# Changing a minibinder against a Gordonia helix-turn-helix protein

The target is a helix-turn-helix domain containing protein from Gordonia.

Target sequence: MAGDWLVSGDRNQAARDRLYALSTEMIGRDGLDRFDLNDLARRAHCSRATVYRHVGGKRQLLEAVWAFSSTAVVAEVEKSVAGLEGRERALLAITVAVRAIRADPVIRQFVESRRVYAAADTVIHSPTIIATAAELMGLDAADGVQVRFAIRSILSIVTLPPRDPTEERVLIEVLVCAIHPE

Starting binder sequence: SEEEKAFIELAKKEIEEAKKERKEAKEKADKIKNPNVSRRAKIFADIFYGSMIAYLKEEIEETEKKLQ

Predicted starting complex, target first:
Amino acid sequence: MAGDWLVSGDRNQAARDRLYALSTEMIGRDGLDRFDLNDLARRAHCSRATVYRHVGGKRQLLEAVWAFSSTAVVAEVEKSVAGLEGRERALLAITVAVRAIRADPVIRQFVESRRVYAAADTVIHSPTIIATAAELMGLDAADGVQVRFAIRSILSIVTLPPRDPTEERVLIEVLVCAIHPE
Amino acid sequence: SEEEKAFIELAKKEIEEAKKERKEAKEKADKIKNPNVSRRAKIFADIFYGSMIAYLKEEIEETEKKLQ
Repeated sequence: MAGDWLVSGDRNQAARDRLYALSTEMIGRDGLDRFDLNDLARRAHCSRATVYRHVGGKRQLLEAVWAFSSTAVVAEVEKSVAGLEGRERALLAITVAVRAIRADPVIRQFVESRRVYAAADTVIHSPTIIATAAELMGLDAADGVQVRFAIRSILSIVTLPPRDPTEERVLIEVLVCAIHPE
Repeated sequence: SEEEKAFIELAKKEIEEAKKERKEAKEKADKIKNPNVSRRAKIFADIFYGSMIAYLKEEIEETEKKLQ
């Protein structure tokens, strides 16, 4: 399943990309609970059987949409911090991550659902994700606790929004000082 | 019941298959020349399969509670 989603240039790639884009829009507007494959097929102007052939089912599609949205956030942070180091890199990485997560309607639906606990658990226990987060924030991968603290803090800022952008900036600055001493 | 026990055994098998598929996806990602693309593909696999495994584990726990 995920192998199909990772294969670029597959004969089914364009169809999956179109179904992904429509699903992202539908989930963002209507939420996870109201998302329906019959409605997706109608909007895609294809049969329900064609939808199942490309995506395998509602559960698999939701996991793929969540995974694609998450990797898009990573890519945005990576691009933003290119050329930066130290505290400056960490400050920008966290700031962009919070902004990108909030701006993504799919991630918002997942974060506001019971799925947030499973998502957080997956993230903090993936060595690949921890190593990537460390690099993006300018931290040593061996500082896994600091990296997990940052991820937990980012989740807190997203799910328990600060009063205003000034408070958010202060919270992010406090986090950076905690994980990047001197 | 026998149906609930059968579900648990099937779900456990699906978890092991997901772990195998995750490993295979990450090995395939290692063959990608661009290191940023390779890394993102590995992250995709971890998130996709991790979420699936977490879902299945939750279903097993709920079903086990029913057997008590």

All structures and effects here come from a prediction model, not from measurement, and real binding may differ.

## The binder's second helix

Round 1. What does R40Y + I43V + I47V + Y55M do to the starting binder, the first baseline?

Result: It is predicted to weaken binding greatly, and no reliable pose emerges. In the baseline, binder R40 forms a salt bridge with target E78, and Y55 rests on target R59. Binder I43 and I47 cover a largely hydrophobic patch including target W66, A67, V74 and I129. The shorter valines may underfill it, but the four changes cannot be separated.

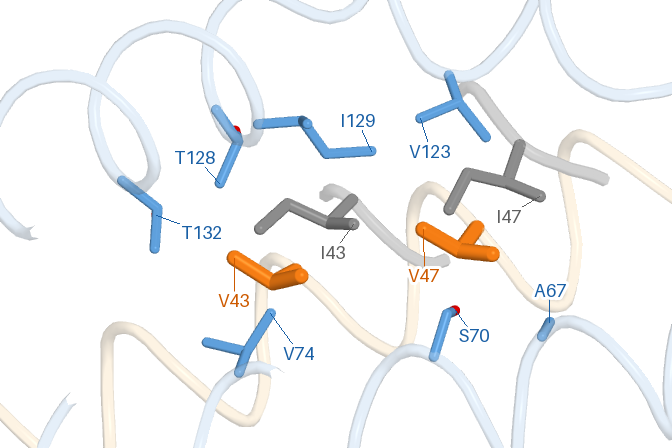
I47V and I43V near target A67, V74 and I129, with old side chains gray, new ones orange and target residues blue. Throughout, dashed lines are the polar contacts of just the one model drawn; some don't hold up in repeat predictions, and the text doesn't count them.

Round 2. How does the binder fare with R39I + A41K + D46R + G50S?

Result: Predicted binding is much weaker, again without a dependable pose. Baseline R39 pairs with target E78 and E135, which isoleucine cannot do, and D46 hydrogen-bonds to target S126. Binder A41 and G50 only graze the target, so larger residues there might also crowd it.

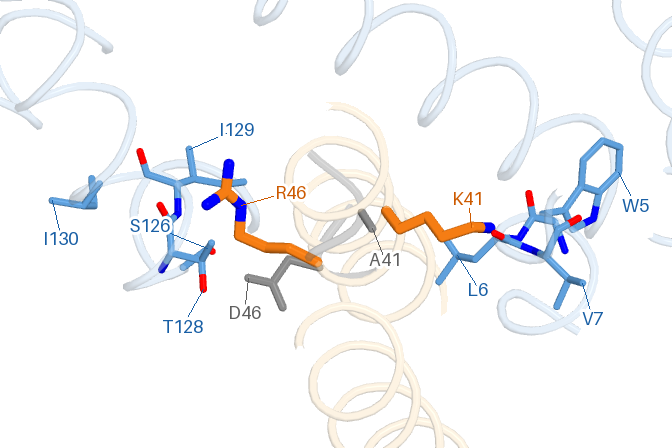
D46R and A41K, laid onto the baseline's pose, near target L6, S126 and T128.

Round 3. What follows from A54S + E58L, farther along the helix?

Result: The pair is predicted to strengthen binding greatly and becomes the baseline. Binder S54 keeps alanine's contact with target A118 and adds a hydrogen bond to target D121, plausibly because a small hydroxyl fits beside that acid. Binder L58 gives up the salt bridge to target R114. Elsewhere, binder E14 and M52 engage target R59, and the M52 backbone bonds to target E63. Neither change can be credited alone.

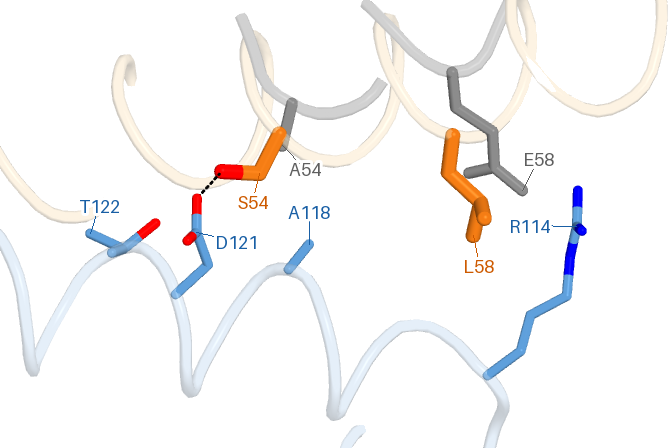
A54S and E58L with target R114, A118 and D121.

## The faces toward target E78 and A67

Round 4. What is the effect of R39G + Y49V?

Result: Binding is predicted to weaken sharply, and the binder cannot be placed with confidence. Binder Y49 had only brushed target M1, so R39G is the likelier cause. Glycine removes the salt bridges to target E78 and E135 and the packing on target T132, and it tends to destabilize helices.

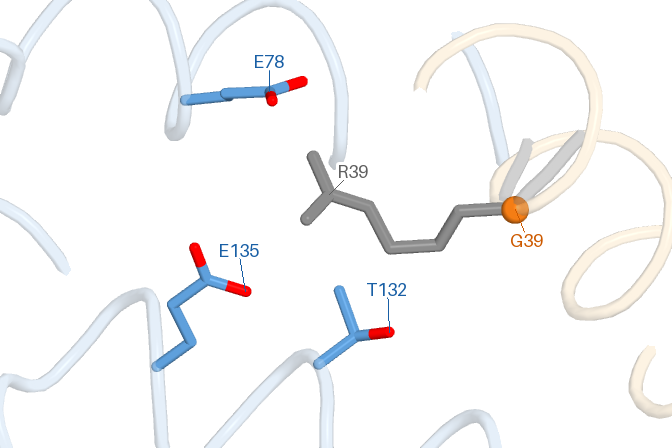
R39G, laid onto the baseline's pose, with target E78, T132 and E135.

Round 5. How does I47V + S54N compare with the baseline?

Result: A large weakening of binding is predicted. Binder V47 still touches target W66, A67 and S70 but no longer reaches I129. Binder N54 keeps the bond to target D121 and adds others to target T122 and the A118 backbone. However, binder M52 and E59 lose their hold on target R59. Extra hydrogen bonds apparently do not make up for a poorer overall fit.

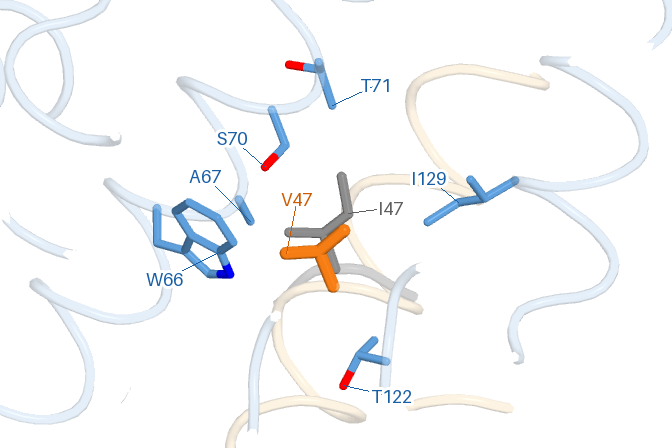
I47V with target W66, A67, S70 and I129.

Round 6. What happens with R39E + I43V?

Result: These changes are predicted to weaken binding severely, leaving no trustworthy pose. Glutamate at binder position 39 would put a negative charge beside target E78 and E135, likely turning attraction into repulsion. I43V also shortens a side chain that lay against target T132.

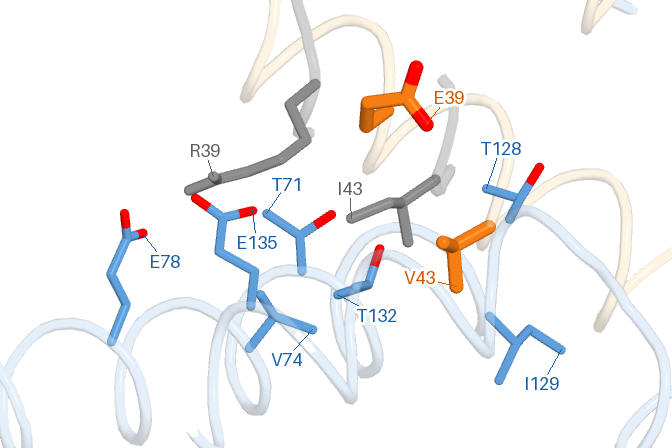
I43V and R39E with target E78, T132 and E135.

## The surface around target Q60 and W66

Round 7. Where does A45F + F48L leave the binder?

Result: Far weaker binding is predicted. Binder position 45 makes no lasting contact as either residue. Binder F48 spread across target M1, A2, Q60, E63, A64 and A67, whereas leucine retains just E63 and A64, with no polar group to compensate. Binder M52 also loses target R59 and E63, and Y55 stops packing on target R114.

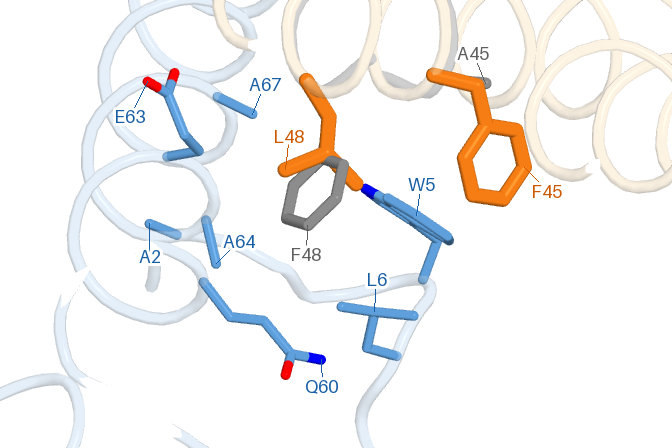
F48L and A45F near target A2, Q60, E63 and A64.

Round 8. What does I47L + F48K do?

Result: It is predicted to strengthen binding and is carried forward. Binder L47 keeps isoleucine's packing on target W66, A67, S70 and I129 and adds a backbone hydrogen bond to W66. Binder K48 covers less than phenylalanine did, but its chain lies on target E63 and A64 while its tip bonds to Q60. A positive charge may suit the acidic E63 nearby. Binder F44 gains target A64 and Y55 gains target A118, though M52 loses its backbone bond.

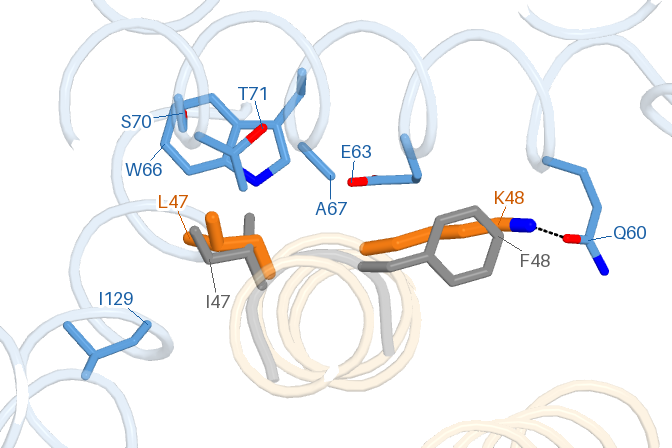
I47L and F48K with target Q60, E63, W66 and I129.

Round 9. How does Y55H + L56M affect the new baseline?

Result: Binding is predicted to weaken. Binder Y55 hydrogen-bonded to target R114 and lay against R114, R115 and A118, while the smaller histidine merely skims A118. Binder M56 rests on target R59 as leucine did, which points to the lost tyrosine. Binder L47, K48 and M52 also shed contacts.

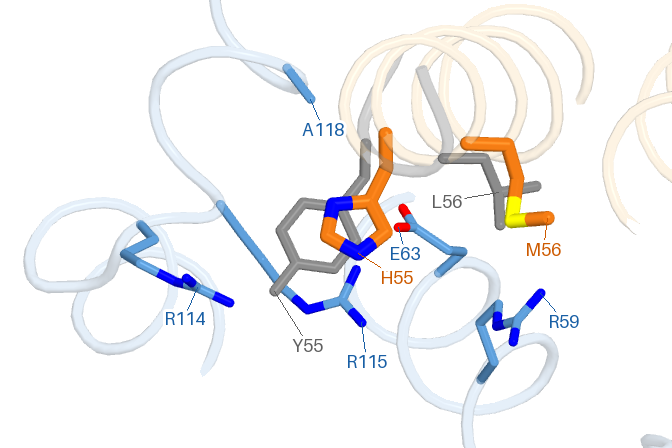
Y55H and L56M with target R59, R114, R115 and A118.

Round 10. What comes of A41I + L47Y?

Result: The model predicts much weaker binding and settles on no convincing pose. Binder A41 had no persistent contact, whereas L47 sat among target W66, A67, S70 and I129. Tyrosine may be too bulky for that space, although a role for I41 cannot be excluded.

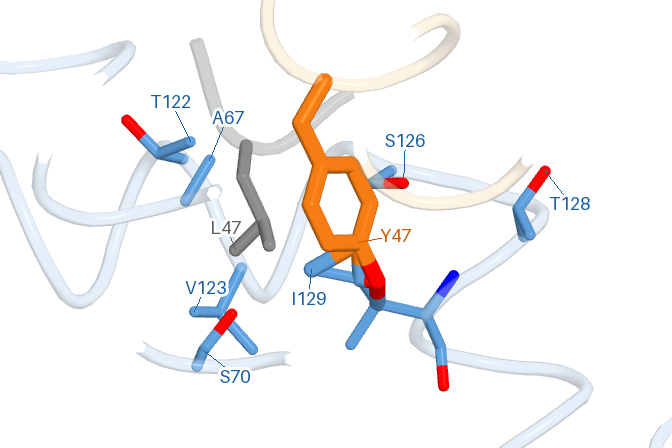
L47Y with target A67, S70 and I129.

## The polar flanks and neighboring packing

Round 11. How does the binder respond to K28A + I32N + R40I + E59Q?

Result: Predicted binding falls steeply, and the pose becomes uncertain. Binder K28, in the first helix, and I32, in the loop, had no regular target contact, though they could support the fold. The other changes remove the charges behind two salt bridges, binder R40 to target E78 and binder E59 to target R59.

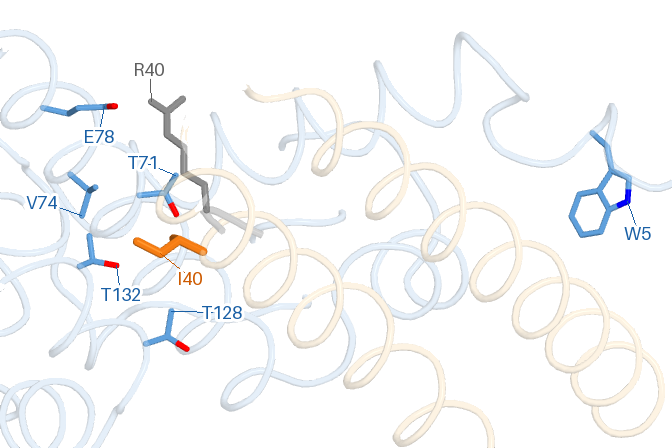
R40I with target T71, V74 and E78.

Round 12. What is the outcome of K48R + E59A?

Result: This pair is predicted to weaken binding considerably. Binder R48 keeps lysine's charge and its packing on target E63 and A64, but not the bond to Q60. Binder A59 cannot form the salt bridge with target R59. Binder M52 also leaves that arginine, and Y55 loses its bond to target R114, suggesting that this flank loosens.

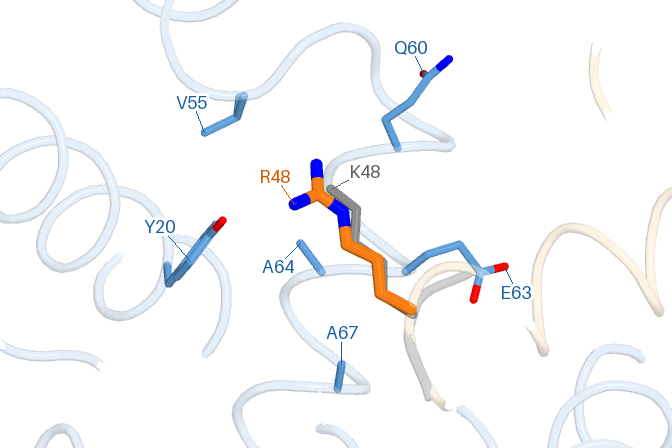
K48R with target Q60, E63 and A64.

Round 13. What about R40S + L47V + S51N + E62I?

Result: Here binding is predicted to weaken greatly. Binder S40 and I62 give up salt bridges to target E78 and R114, respectively. Binder V47 loses target I129 and the backbone bond to W66. Binder N51 keeps serine's bonds and adds contacts with target T122 and W66, but M52, Y55 and L56 all lose packing. The losses are too widespread to assign to one change.

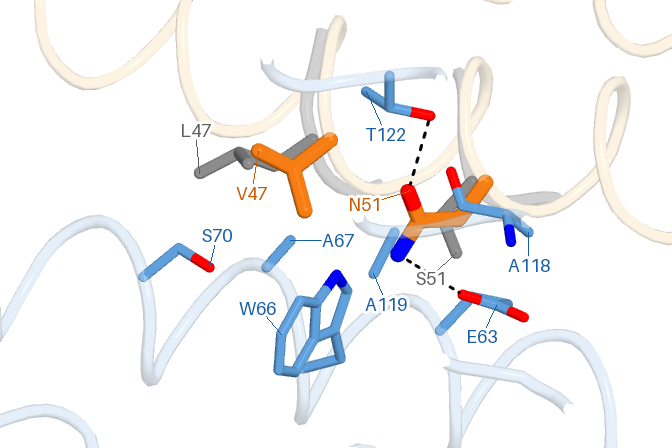
L47V and S51N with target E63, W66 and T122.

Round 14. What does E21S + F44Y bring?

Result: Predicted binding is essentially unchanged, so the baseline stays. Binder Y44 keeps the ring's contacts with target A67, F68 and T71 but loses W5, Y20 and A64. Target Q60 loses its hydrogen bonds to both binder position 21, in the first helix, and K48. The contacts do not explain why this costs so little, but those bonds appear dispensable.

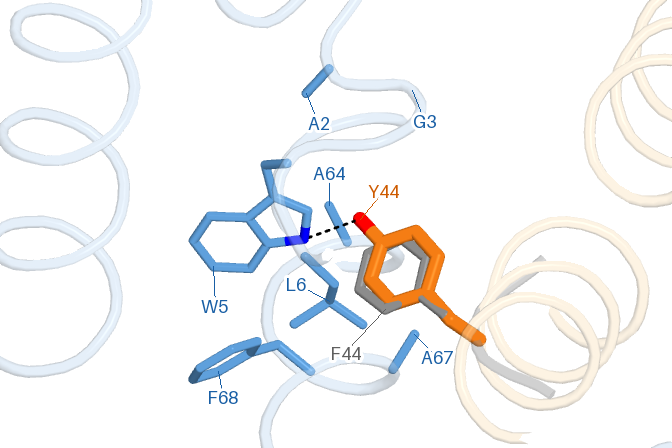
F44Y with target W5, A64, A67 and F68.

## The patch around target V74 and E78

Round 15. How does E14Q + N36K + R40K + I43L fare?

Result: The set is predicted to strengthen binding and becomes the baseline. Binder K36 forms a salt bridge with target E78, which asparagine hardly touched, while K40 relinquishes that role and just brushes target T71. Binder L43 trades target T132 for T71, V74, T128 and I129, perhaps because leucine's shape better fills this patch. Binder Q14 loses its salt bridge to target R59. No change is isolated.

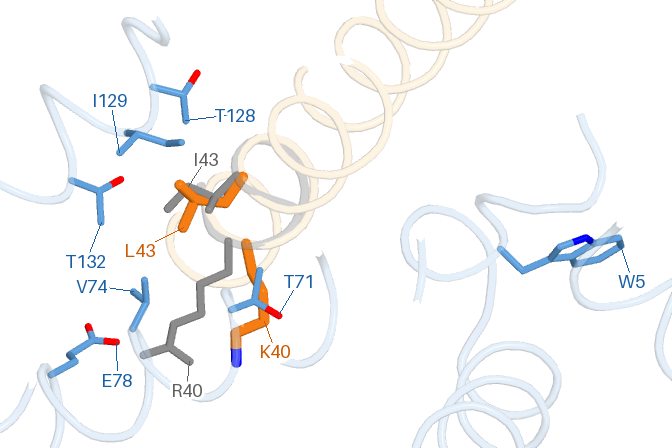
I43L and R40K with target T71, V74, E78 and I129.

Round 16. What is the effect of K36R + K48R?

Result: Together they are predicted to weaken binding. Binder R36 keeps the salt bridge with target E78, R48 again misses target Q60, and L43 loses target T128. Since the Q60 bond seemed dispensable in round 14, arginine's bulkier tip may matter more than that missing bond.

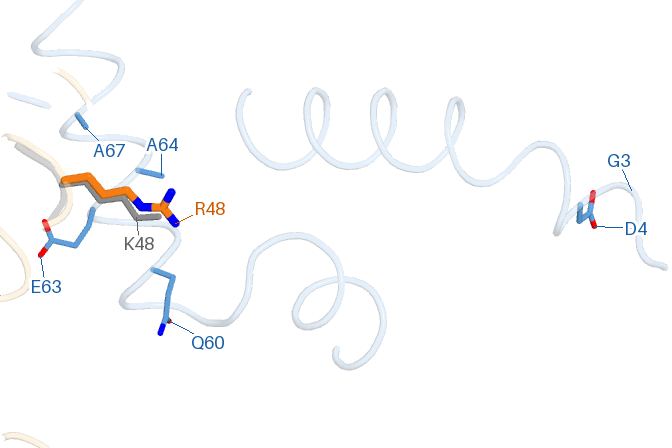
K48R with target Q60, E63 and A64.

Round 17. What happens with K40Y + S54F?

Result: Weaker binding is predicted. Binder Y40, unlike lysine, packs on target V74 and A75 and bonds to E78 and the A75 backbone. Binder F54 lies against target Y117, A118 and D121 but cannot hydrogen-bond to D121, and Y55 loses target A118. A large ring at position 54 may cost more than the added contacts return.

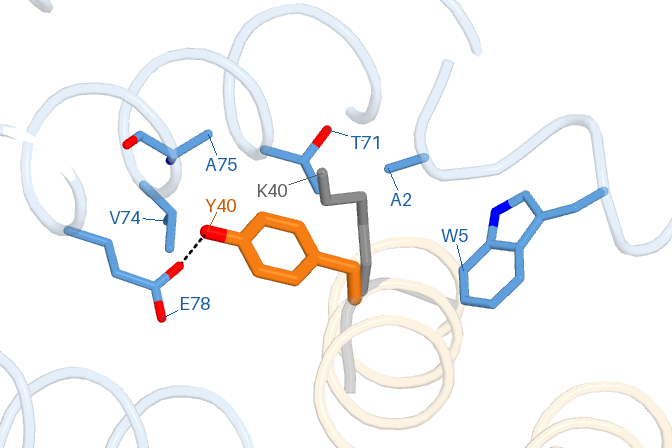
K40Y with target V74, A75 and E78.

## What this target wants

The best design is that of round 15, carrying E14Q + N36K + R40K + I43L + I47L + F48K + A54S + E58L. It has a confidently modelled interface and is predicted to bind far more strongly than the starting binder.

Final binder sequence: SEEEKAFIELAKKQIEEAKKERKEAKEKADKIKNPKVSRKAKLFADLKYGSMISYLKLEIEETEKKLQ

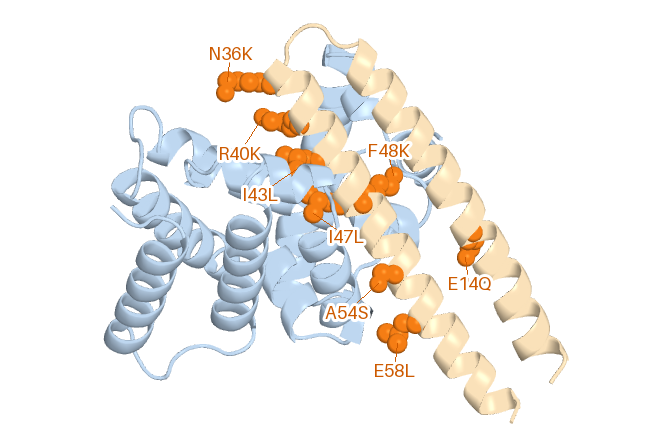
The final complex, with the target pale blue, the binder pale orange and side chains that differ from the start as orange spheres.

The predictions favor an interface carried by the binder's second helix, although changes always came in groups, so individual preferences are inferred. At its center, they favor leucines at binder positions 43 and 47, against target V74, W66 and I129, and an aromatic ring at 44, against target F68.

Around that center, they favor complementary polar residues. Binder K36 and R39 meet target E78, with R39 also reaching E135, while binder E59 and E62 meet target R59 and R114. Binder K48 lies along target E63, the small S54 bonds to target D121, and Y55 rests on target R114.

The predictions disfavor variants that replace binder R39 or E59, or that place valine at 43, valine or tyrosine at 47, leucine or arginine at 48, asparagine or phenylalanine at 54, or histidine at 55. Added contacts at one position are a poor guide when neighboring residues lose theirs.